Scientist: The target is a DUF86 domain-containing protein: MSRSTPELLSEALVHLELASSYAGVDDLDQLVIDAICMRLSAGIEVLARLDPNARSRLFGGNWQFMWGMRNRIAHGYLMVDSDIVQQTIETDLPDIVRAVKRELSGV

The starting nanobody, numbered sequentially along its chain, is: QLQLVESGGGLVQAGGSLRLSCTASGSTSVMGWFRQGPGKEREFVASIIWSSGNTYYVDSVKGRFTISRDNAKNTLYLQMNSLKSEDTAVYYCAAAGGIFPSSFNHWGKGTRVTVSS

This is the structural model for those sequences.
């Protein structure tokens, strides 16, 4: 059978918090941006395995954008736009992490 | 107190073009366009990061719509080409600190676009 919701959420959180941690370095050069993108992609892929109703409850319309970012990374964009990555890390990622942590604390 | 004022909506035949404008009363990090068709939820159309000019589009409008900005006039544009009846909606200008739809927290009153067949 599939992995439980708490297991999926915990696994996703590991990747997402690493992405946030990598963004804390002094110099966000392309190597660091690529590492962040890898962790974002991995975390979003784990979240994609959630039951669709759970995913909709947690992320709503944001899911389309999360999945869109994962697809951009996975389909080999040679130059992932660092502005989009930075904006995502600064503003949007904290909301994702908060939603995941809230759901974990309620299960 | 960011104020967003849209203009340029109207009636247009399928295959036609229309350009929407939105004047902002202050600065913001991200601006974008959303639309709400009859009986539908409001949906994201396009956005632009104000400082860099980098853009994002929903797939259904890629190649047909172009978002752009004029920094000097503090004005956002949406050029809509090859319009389809499915594009009929009230179009809203919006502003945000992030790129996810949930980040958009300032909204204009909207401008109506009707595409006739």
């Amino acid at each position: 059978m599939s992995r439980s919701t708490p297991e999926l959420l915990s696994e996703a959180l590991v990747h997402l918090e690493l992405a946030s941690s990598y963004a804390g370095v002094d110099d966000l050069d392309q190597l660091v941006i690529d590492a962040i993108c890898m962790r974002l992609s991995a975390g979003i892929e784990v979240l994609a395995r959630l039951d669709p109703n759970a995913r909709s409850r947690l992320f709503g319309g944001n899911w389309q954008f999360m999945w869109g970012m994962r697809n951009r990374i996975a389909h080999g964009y040679l130059m992932v736009d660092s502005d989009i990555v930075q904006q995502t890390i600064e503003t949007d990622l904290p909301d994702i992490v908060r939603a995941v942590k809230r759901e974990l604390s309620g299960v | 107190q960011l104020q967003l004022v849209e203009s340029g909506g109207g009636l247009v035949q399928a295959g036609g073009s229309l350009r929407l404008s939105c004047t902002a009363s202050g600065s913001t990090s991200v601006m974008g366009w959303f639309r709400q068709g009859p009986g539908k939820e409001r949906e994201f159309v396009a956005s632009i990061i104000w400082s860099s000019g980098n853009t994002y589009y929903v797939d259904s409008v890629k190649g047909r719509f172009t978002i752009s900005r004029d920094n000097a006039k503090n004005t956002l544009y949406l050029q809509m080409n090859s319009l389809k009846s499915e594009d009929t909606a009230v179009y809203y200008c919006a502003a945000a600190g992030g790129i996810f739809p949930s980040s958009f927290n300032h909204w204009g009153k909207g401008t109506r676009v009707t595409v006739s067949s």

Colleague: All the structures and binding outcomes here are computed predictions, with nothing measured experimentally.

Scientist: The first trial is N54Y, in the binder's CDR2. The starting design has no reliable pose, so N54 has no contacts to describe. What happens?

Colleague: Computed binding goes up, and this design becomes the reference. A pose emerges with Y54 against the target's G68 and R72. The ring probably covers that helix surface better than a small amide can.

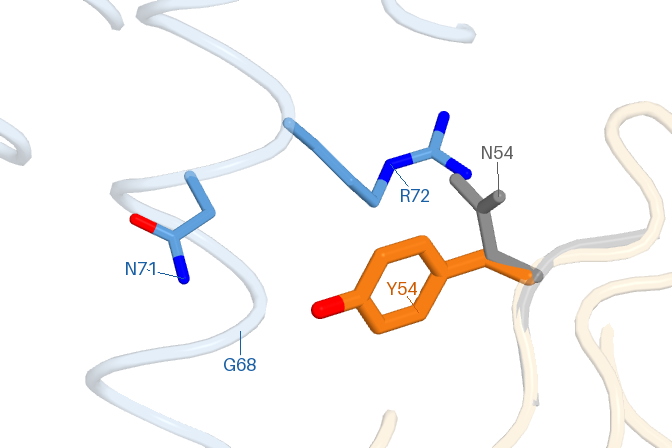
N54Y near target G68, N71 and R72, with the old binder overlaid on the new pose, the old side chain gray, the new one orange and target residues blue. Only one of the repeated predictions is pictured each time, with dashes for its possible hydrogen bonds; the text goes by what most predictions agree on, which may be fewer bonds.

Scientist: What about I99K in CDR3? I99 rests on target F65, and its backbone hydrogen-bonds to D92.

Colleague: It scores far below the reference, with no dependable pose. Burying a charge beside that aromatic ring is probably costly.

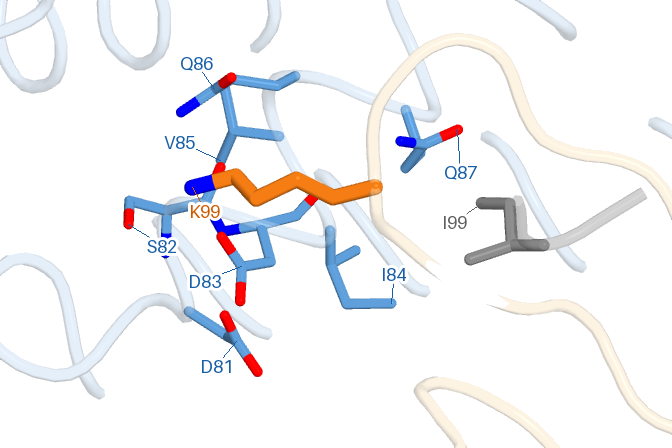
I99K overlaid on the earlier pose, with target residues D81 through Q87.

Scientist: Suppose A96G, I99L and F100L come together. A96 has no lasting contact, I99 meets target F65 and D92, and F100 nestles among target N62, F65, M66, D92 and I96.

Colleague: Computed binding is about level, so the reference stays. The pose shifts: L99 meets target Q87, while L100 keeps N62, D92 and I96. Among other changes, binder Y56 replaces Y54 on target R72. These hydrophobic substitutes seem tolerable, with some rearrangement.

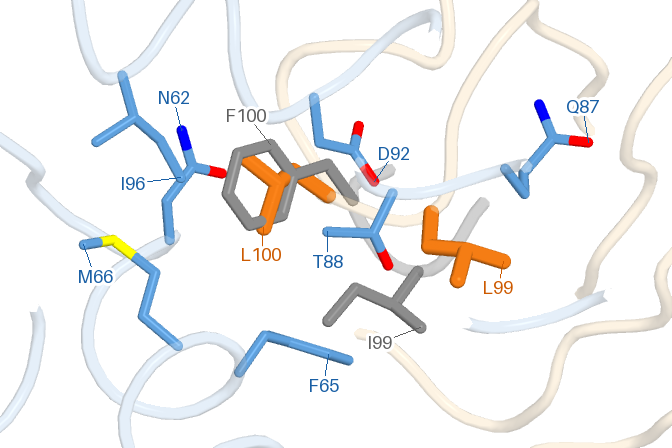
F100L and I99L, with target residues including N62, F65, Q87, D92 and I96.

Scientist: And Y54E with P101Y? Y54 lies on target G68 and R72, and P101 on target F65.

Colleague: Predicted binding drops sharply, and the pose becomes uncertain. Glutamate may sacrifice the ring's packing, or tyrosine may crowd CDR3, but this trial cannot separate them.

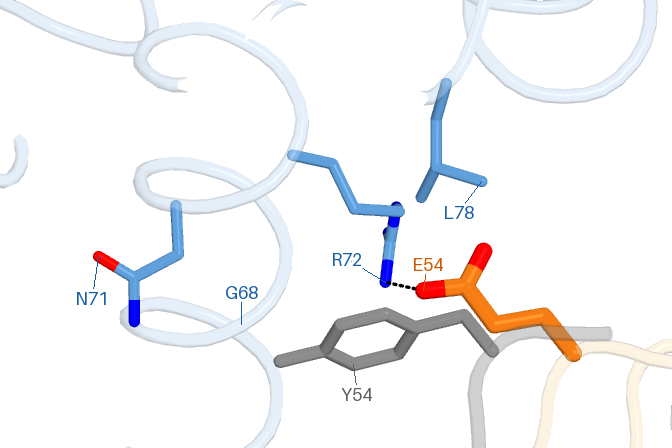
Y54E beside target G68, N71, R72 and L78.

Scientist: How do S52N, G97L and F100K fare? S52 grazes target R72, G97 grazes target Q87, and F100 occupies the patch around target F65, M66 and I96.

Colleague: Together they score far below the reference and give no reliable placement. Lysine in that greasy patch is a plausible cause, though the other edits may contribute.

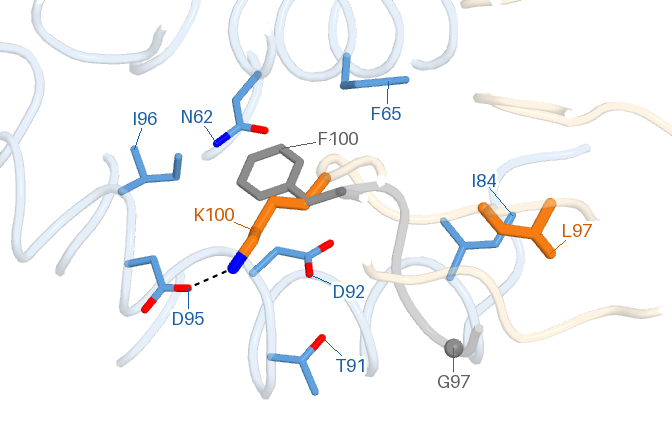
F100K and G97L, with target residues including F65, I84, T91, D92 and I96.

Scientist: What does F100T alone do, replacing the ring in that same patch?

Colleague: It is predicted to diminish binding greatly, leaving no settled pose. Threonine is probably too short and polar to span the target's F65, M66 and I96.

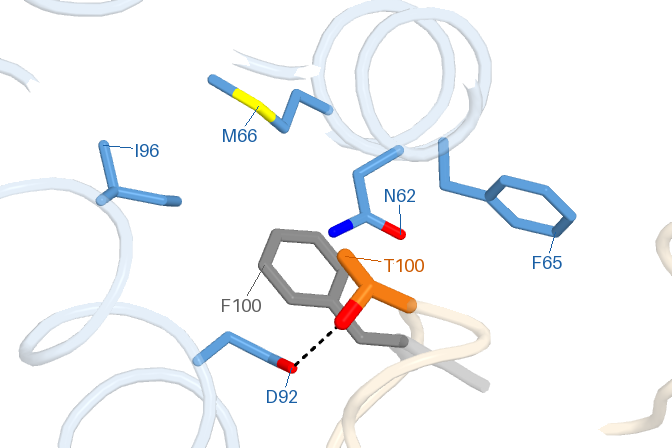
F100T among target N62, F65, M66, D92 and I96.

Scientist: F100 also touches the target's acidic D92. How about F100R?

Colleague: Computed binding goes far down, with no trustworthy pose. Despite the nearby acid, this site appears to need a hydrophobic side chain.

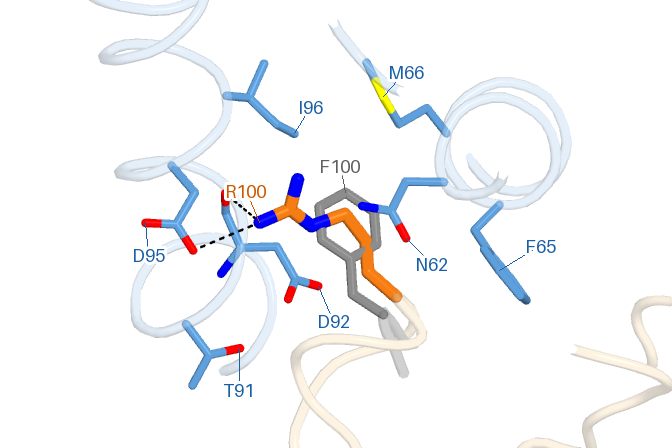
F100R, with target residues including F65, M66, D92, D95 and I96.

Scientist: Next door, binder P101 leans on target F65. What comes of P101L?

Colleague: It scores below the reference, and its placement is unclear. Proline restricts the backbone, which may help this version of CDR3 hold its shape.

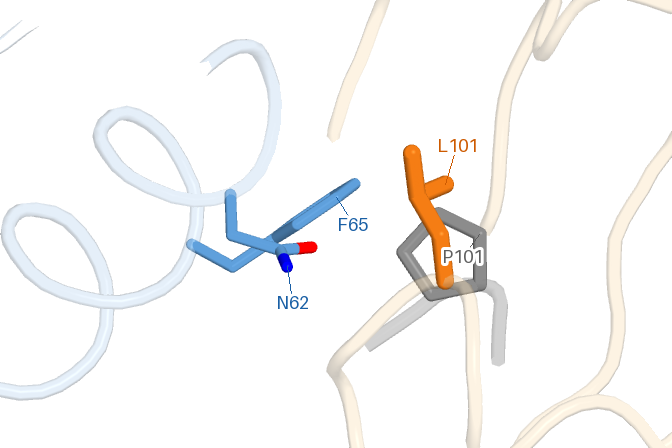
P101L beside target N62 and F65.

Scientist: Take V30R, I49F and G98A. V30 brushes target I84, I49 sits against it, and G98 lightly touches target Q87, T91 and D92.

Colleague: Computed binding goes down, and no pose is convincing. All three edits add bulk facing one helix, so crowding is possible, but none can be singled out.

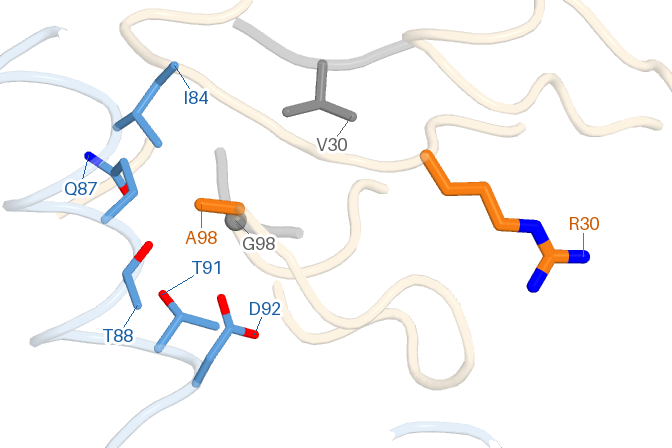
G98A and V30R near target I84, Q87, T88, T91 and D92.

Scientist: And G98R alone, where glycine skims target Q87, T91 and D92?

Colleague: That scores far below the reference, without a credible pose. The loop may need glycine's small size or flexibility to approach the helix, which would also fit the trial containing alanine.

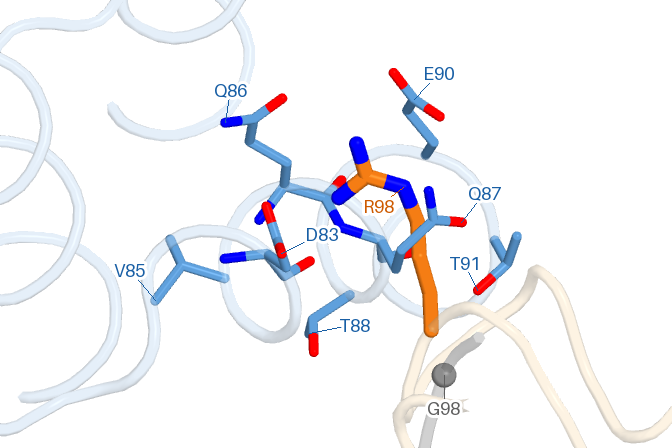
G98R overlaid on the earlier pose, with target residues including Q87, T88, E90 and T91.

Scientist: What if Y54R replaces the ring lying on target G68 and R72?

Colleague: The edit is predicted to diminish binding, and the pose is unresolved. Repulsion from R72 could contribute, but losing the ring would better explain why designs with asparagine or glutamate here also trail.

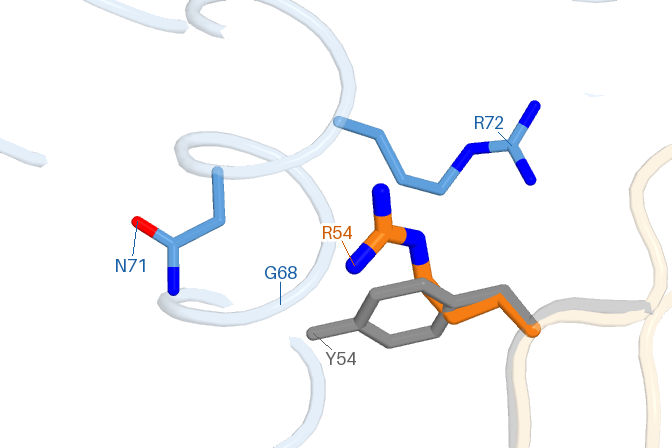
Y54R overlaid on the earlier pose, near target G68, N71 and R72.

Scientist: Now S29F in CDR1 comes with G97S in CDR3. S29 only just reaches target I84, and G97 target Q87.

Colleague: The pair scores far above the reference and replaces it. F29 covers target I84 and Q87, and S97 makes backbone hydrogen bonds to Q87 and T91. Binder I99 gains packing on target D92, while binder S51 loses its hydrogen bond to D81. Added nonpolar contact and a better seated loop could both help.

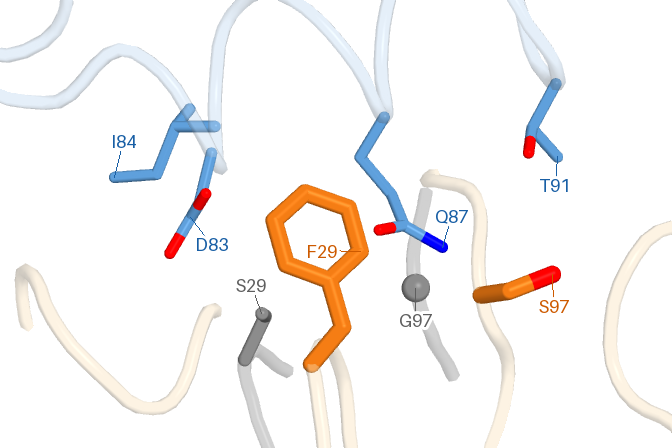
S29F and G97S beside target D83, I84, Q87 and T91.

Scientist: On that design, what do A96G, P101L and F104Y do? Of the old residues, only P101 steadily touches the target, at F65.

Colleague: They are predicted to boost binding greatly, and all three join the reference. L101 lies against target G61, N62 and F65, with a backbone hydrogen bond to N62. Y104 grazes F65, and G96 has no stable contact. Binder F34 gains target F65, and binder Y54 moves from G68 and R72 to V80. Since P101L alone scores lower in the earlier design, its effect seems to depend on its surroundings; perhaps G96 lets the loop adjust.

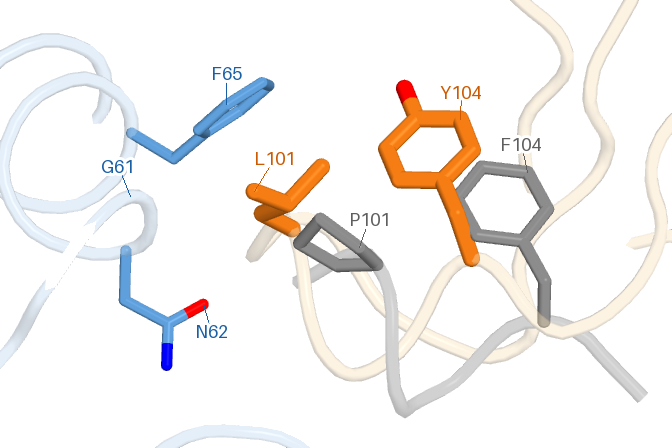
P101L and F104Y near target G61, N62 and F65.

Scientist: What about F29D, where the ring covers target I84 and Q87?

Colleague: Computed binding falls steeply. D29 merely brushes Q87, and binder Y56 loses target G68 and N71. A short carboxylate probably cannot replace the hydrophobic cover over I84.

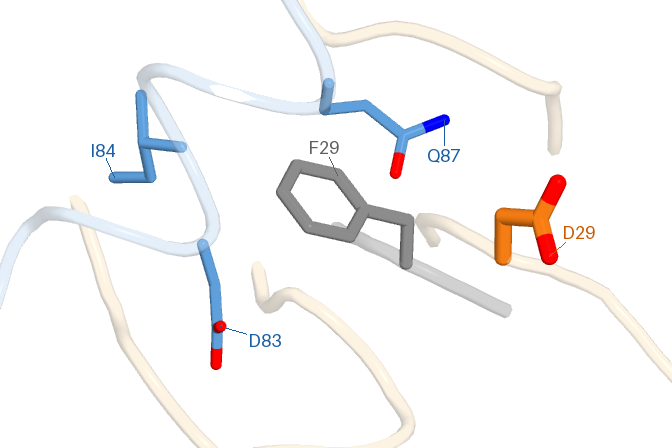
F29D beside target D83, I84 and Q87.

Scientist: In CDR2, T55 makes glancing contact with target M79. Does T55Y change anything?

Colleague: It scores about the same, so the reference keeps threonine. Y55 settles against M79, but binder Y56 loses its hydrogen bond to target N71, perhaps cancelling the gain.

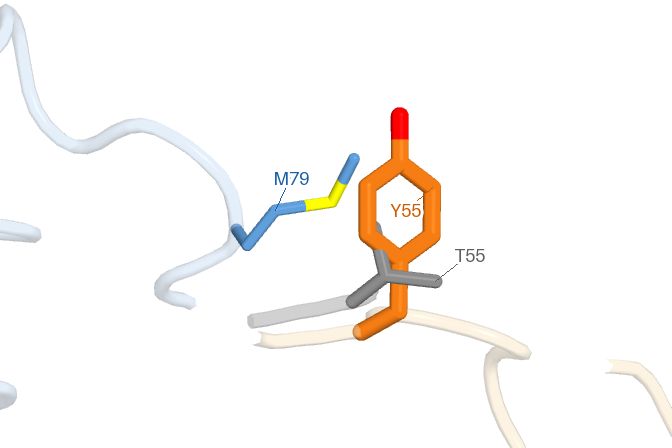
T55Y next to target M79.

Scientist: Consider Y56N, S97R and G98D. Y56 lies on target G68 and R72 and hydrogen-bonds to N71. S97 has a backbone hydrogen bond to target Q87, and G98 skims Q87, T91 and D92.

Colleague: Predicted binding goes far down, and no clear pose remains. Losing the ring, crowding the loop or placing an acid near target D92 could each be responsible.

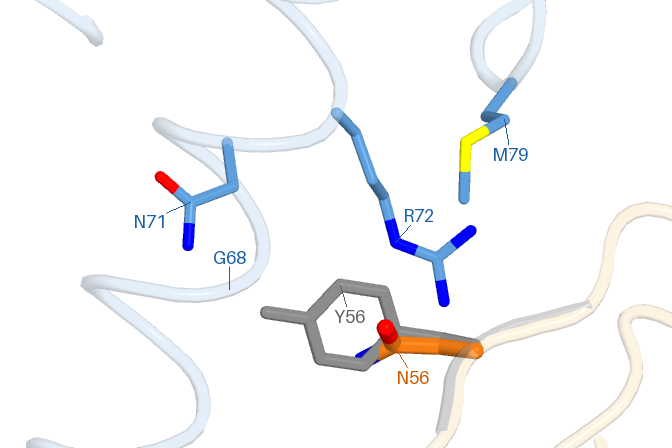
Y56N overlaid on the earlier pose, with target G68, N71, R72 and M79.

Scientist: How about S52D with F100M? S52 brushes target D81, while F100 now contacts target F65, M66, T88, D92 and I96.

Colleague: This scores below the reference, even though D52 forms a salt bridge with target R72. M100 keeps M66, D92 and I96 and adds N62, but loses F65 and T88. Binder F34 also leaves F65, and Y54 shifts back to R72. The lost packing may outweigh the new charge pair, though neither edit is isolated.

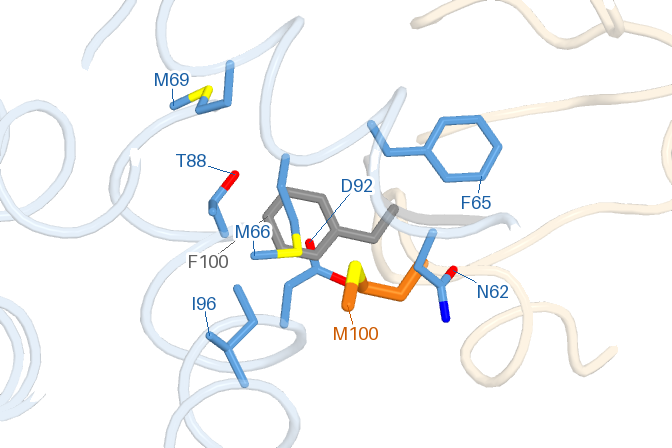
F100M, with target residues including F65, M66, T88, D92 and I96.

Scientist: In the current reference, I99 rests on target I84 and retains its backbone hydrogen bond to D92. What does I99K do here?

Colleague: Computed binding drops a long way, with no reliable pose. Whether its target neighbour is F65 or I84, this position seems to need a nonpolar side chain.

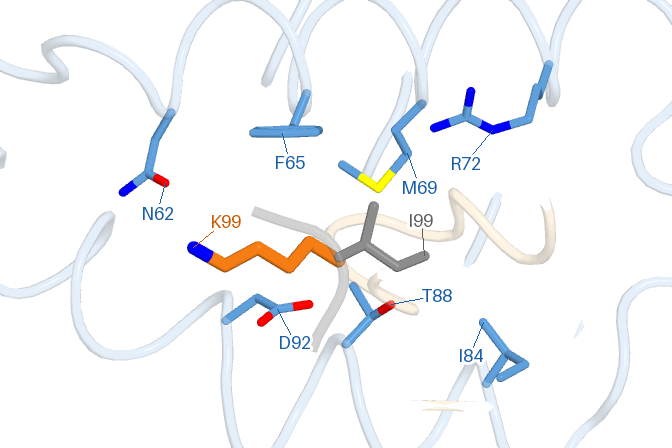
I99K, with target residues including F65, M69, I84, T88 and D92.

Scientist: Which design is best overall?

Colleague: The one carrying S29F, N54Y, A96G, G97S, P101L and F104Y, which scores far above the start and has a confidently predicted interface: QLQLVESGGGLVQAGGSLRLSCTASGSTFVMGWFRQGPGKEREFVASIIWSSGYTYYVDSVKGRFTISRDNAKNTLYLQMNSLKSEDTAVYYCAAGSGIFLSSYNHWGKGTRVTVSS

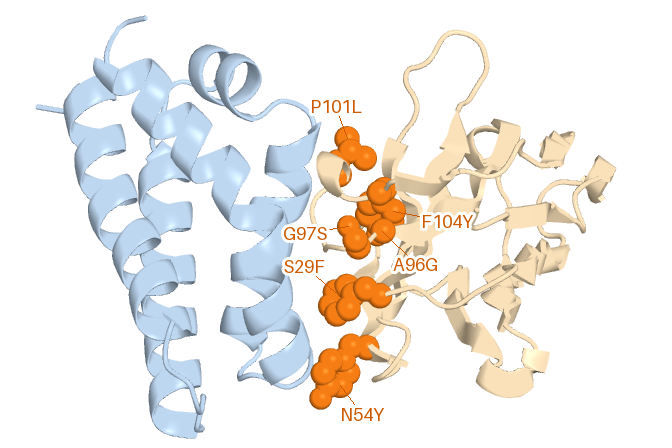
The whole final complex, with the target pale blue, the binder pale orange and side chains that differ from the start as orange spheres.

Scientist: So what does this target want from a binder?

Colleague: The predictions favor hydrophobic cover over two neighbouring patches. Around target F65 gather the binder's F100 and L101 and framework residues F34 and F44, with F100 also reaching target M66, T88 and I96. Around target I84 gather the binder's F29, I49, Y54 and I99. Rings are favored at 29, 54 and 100, although leucines at 99 and 100 are tolerated in one combination, and leucine at 101 depends on context.

Hydrogen bonds complete the modelled interface: binder Y56 to target N71, S97 to Q87, L101 and S102 to N62, and I99, F100 and S103 to D92. Many involve the backbone, so CDR3's shape probably matters, and the predictions favor keeping glycine at 98.

They disfavor charges at binder positions 29, 54, 98, 99 and 100, and a small polar residue at 100. An extra contact or salt bridge appears to offer little when existing contacts are lost along the way.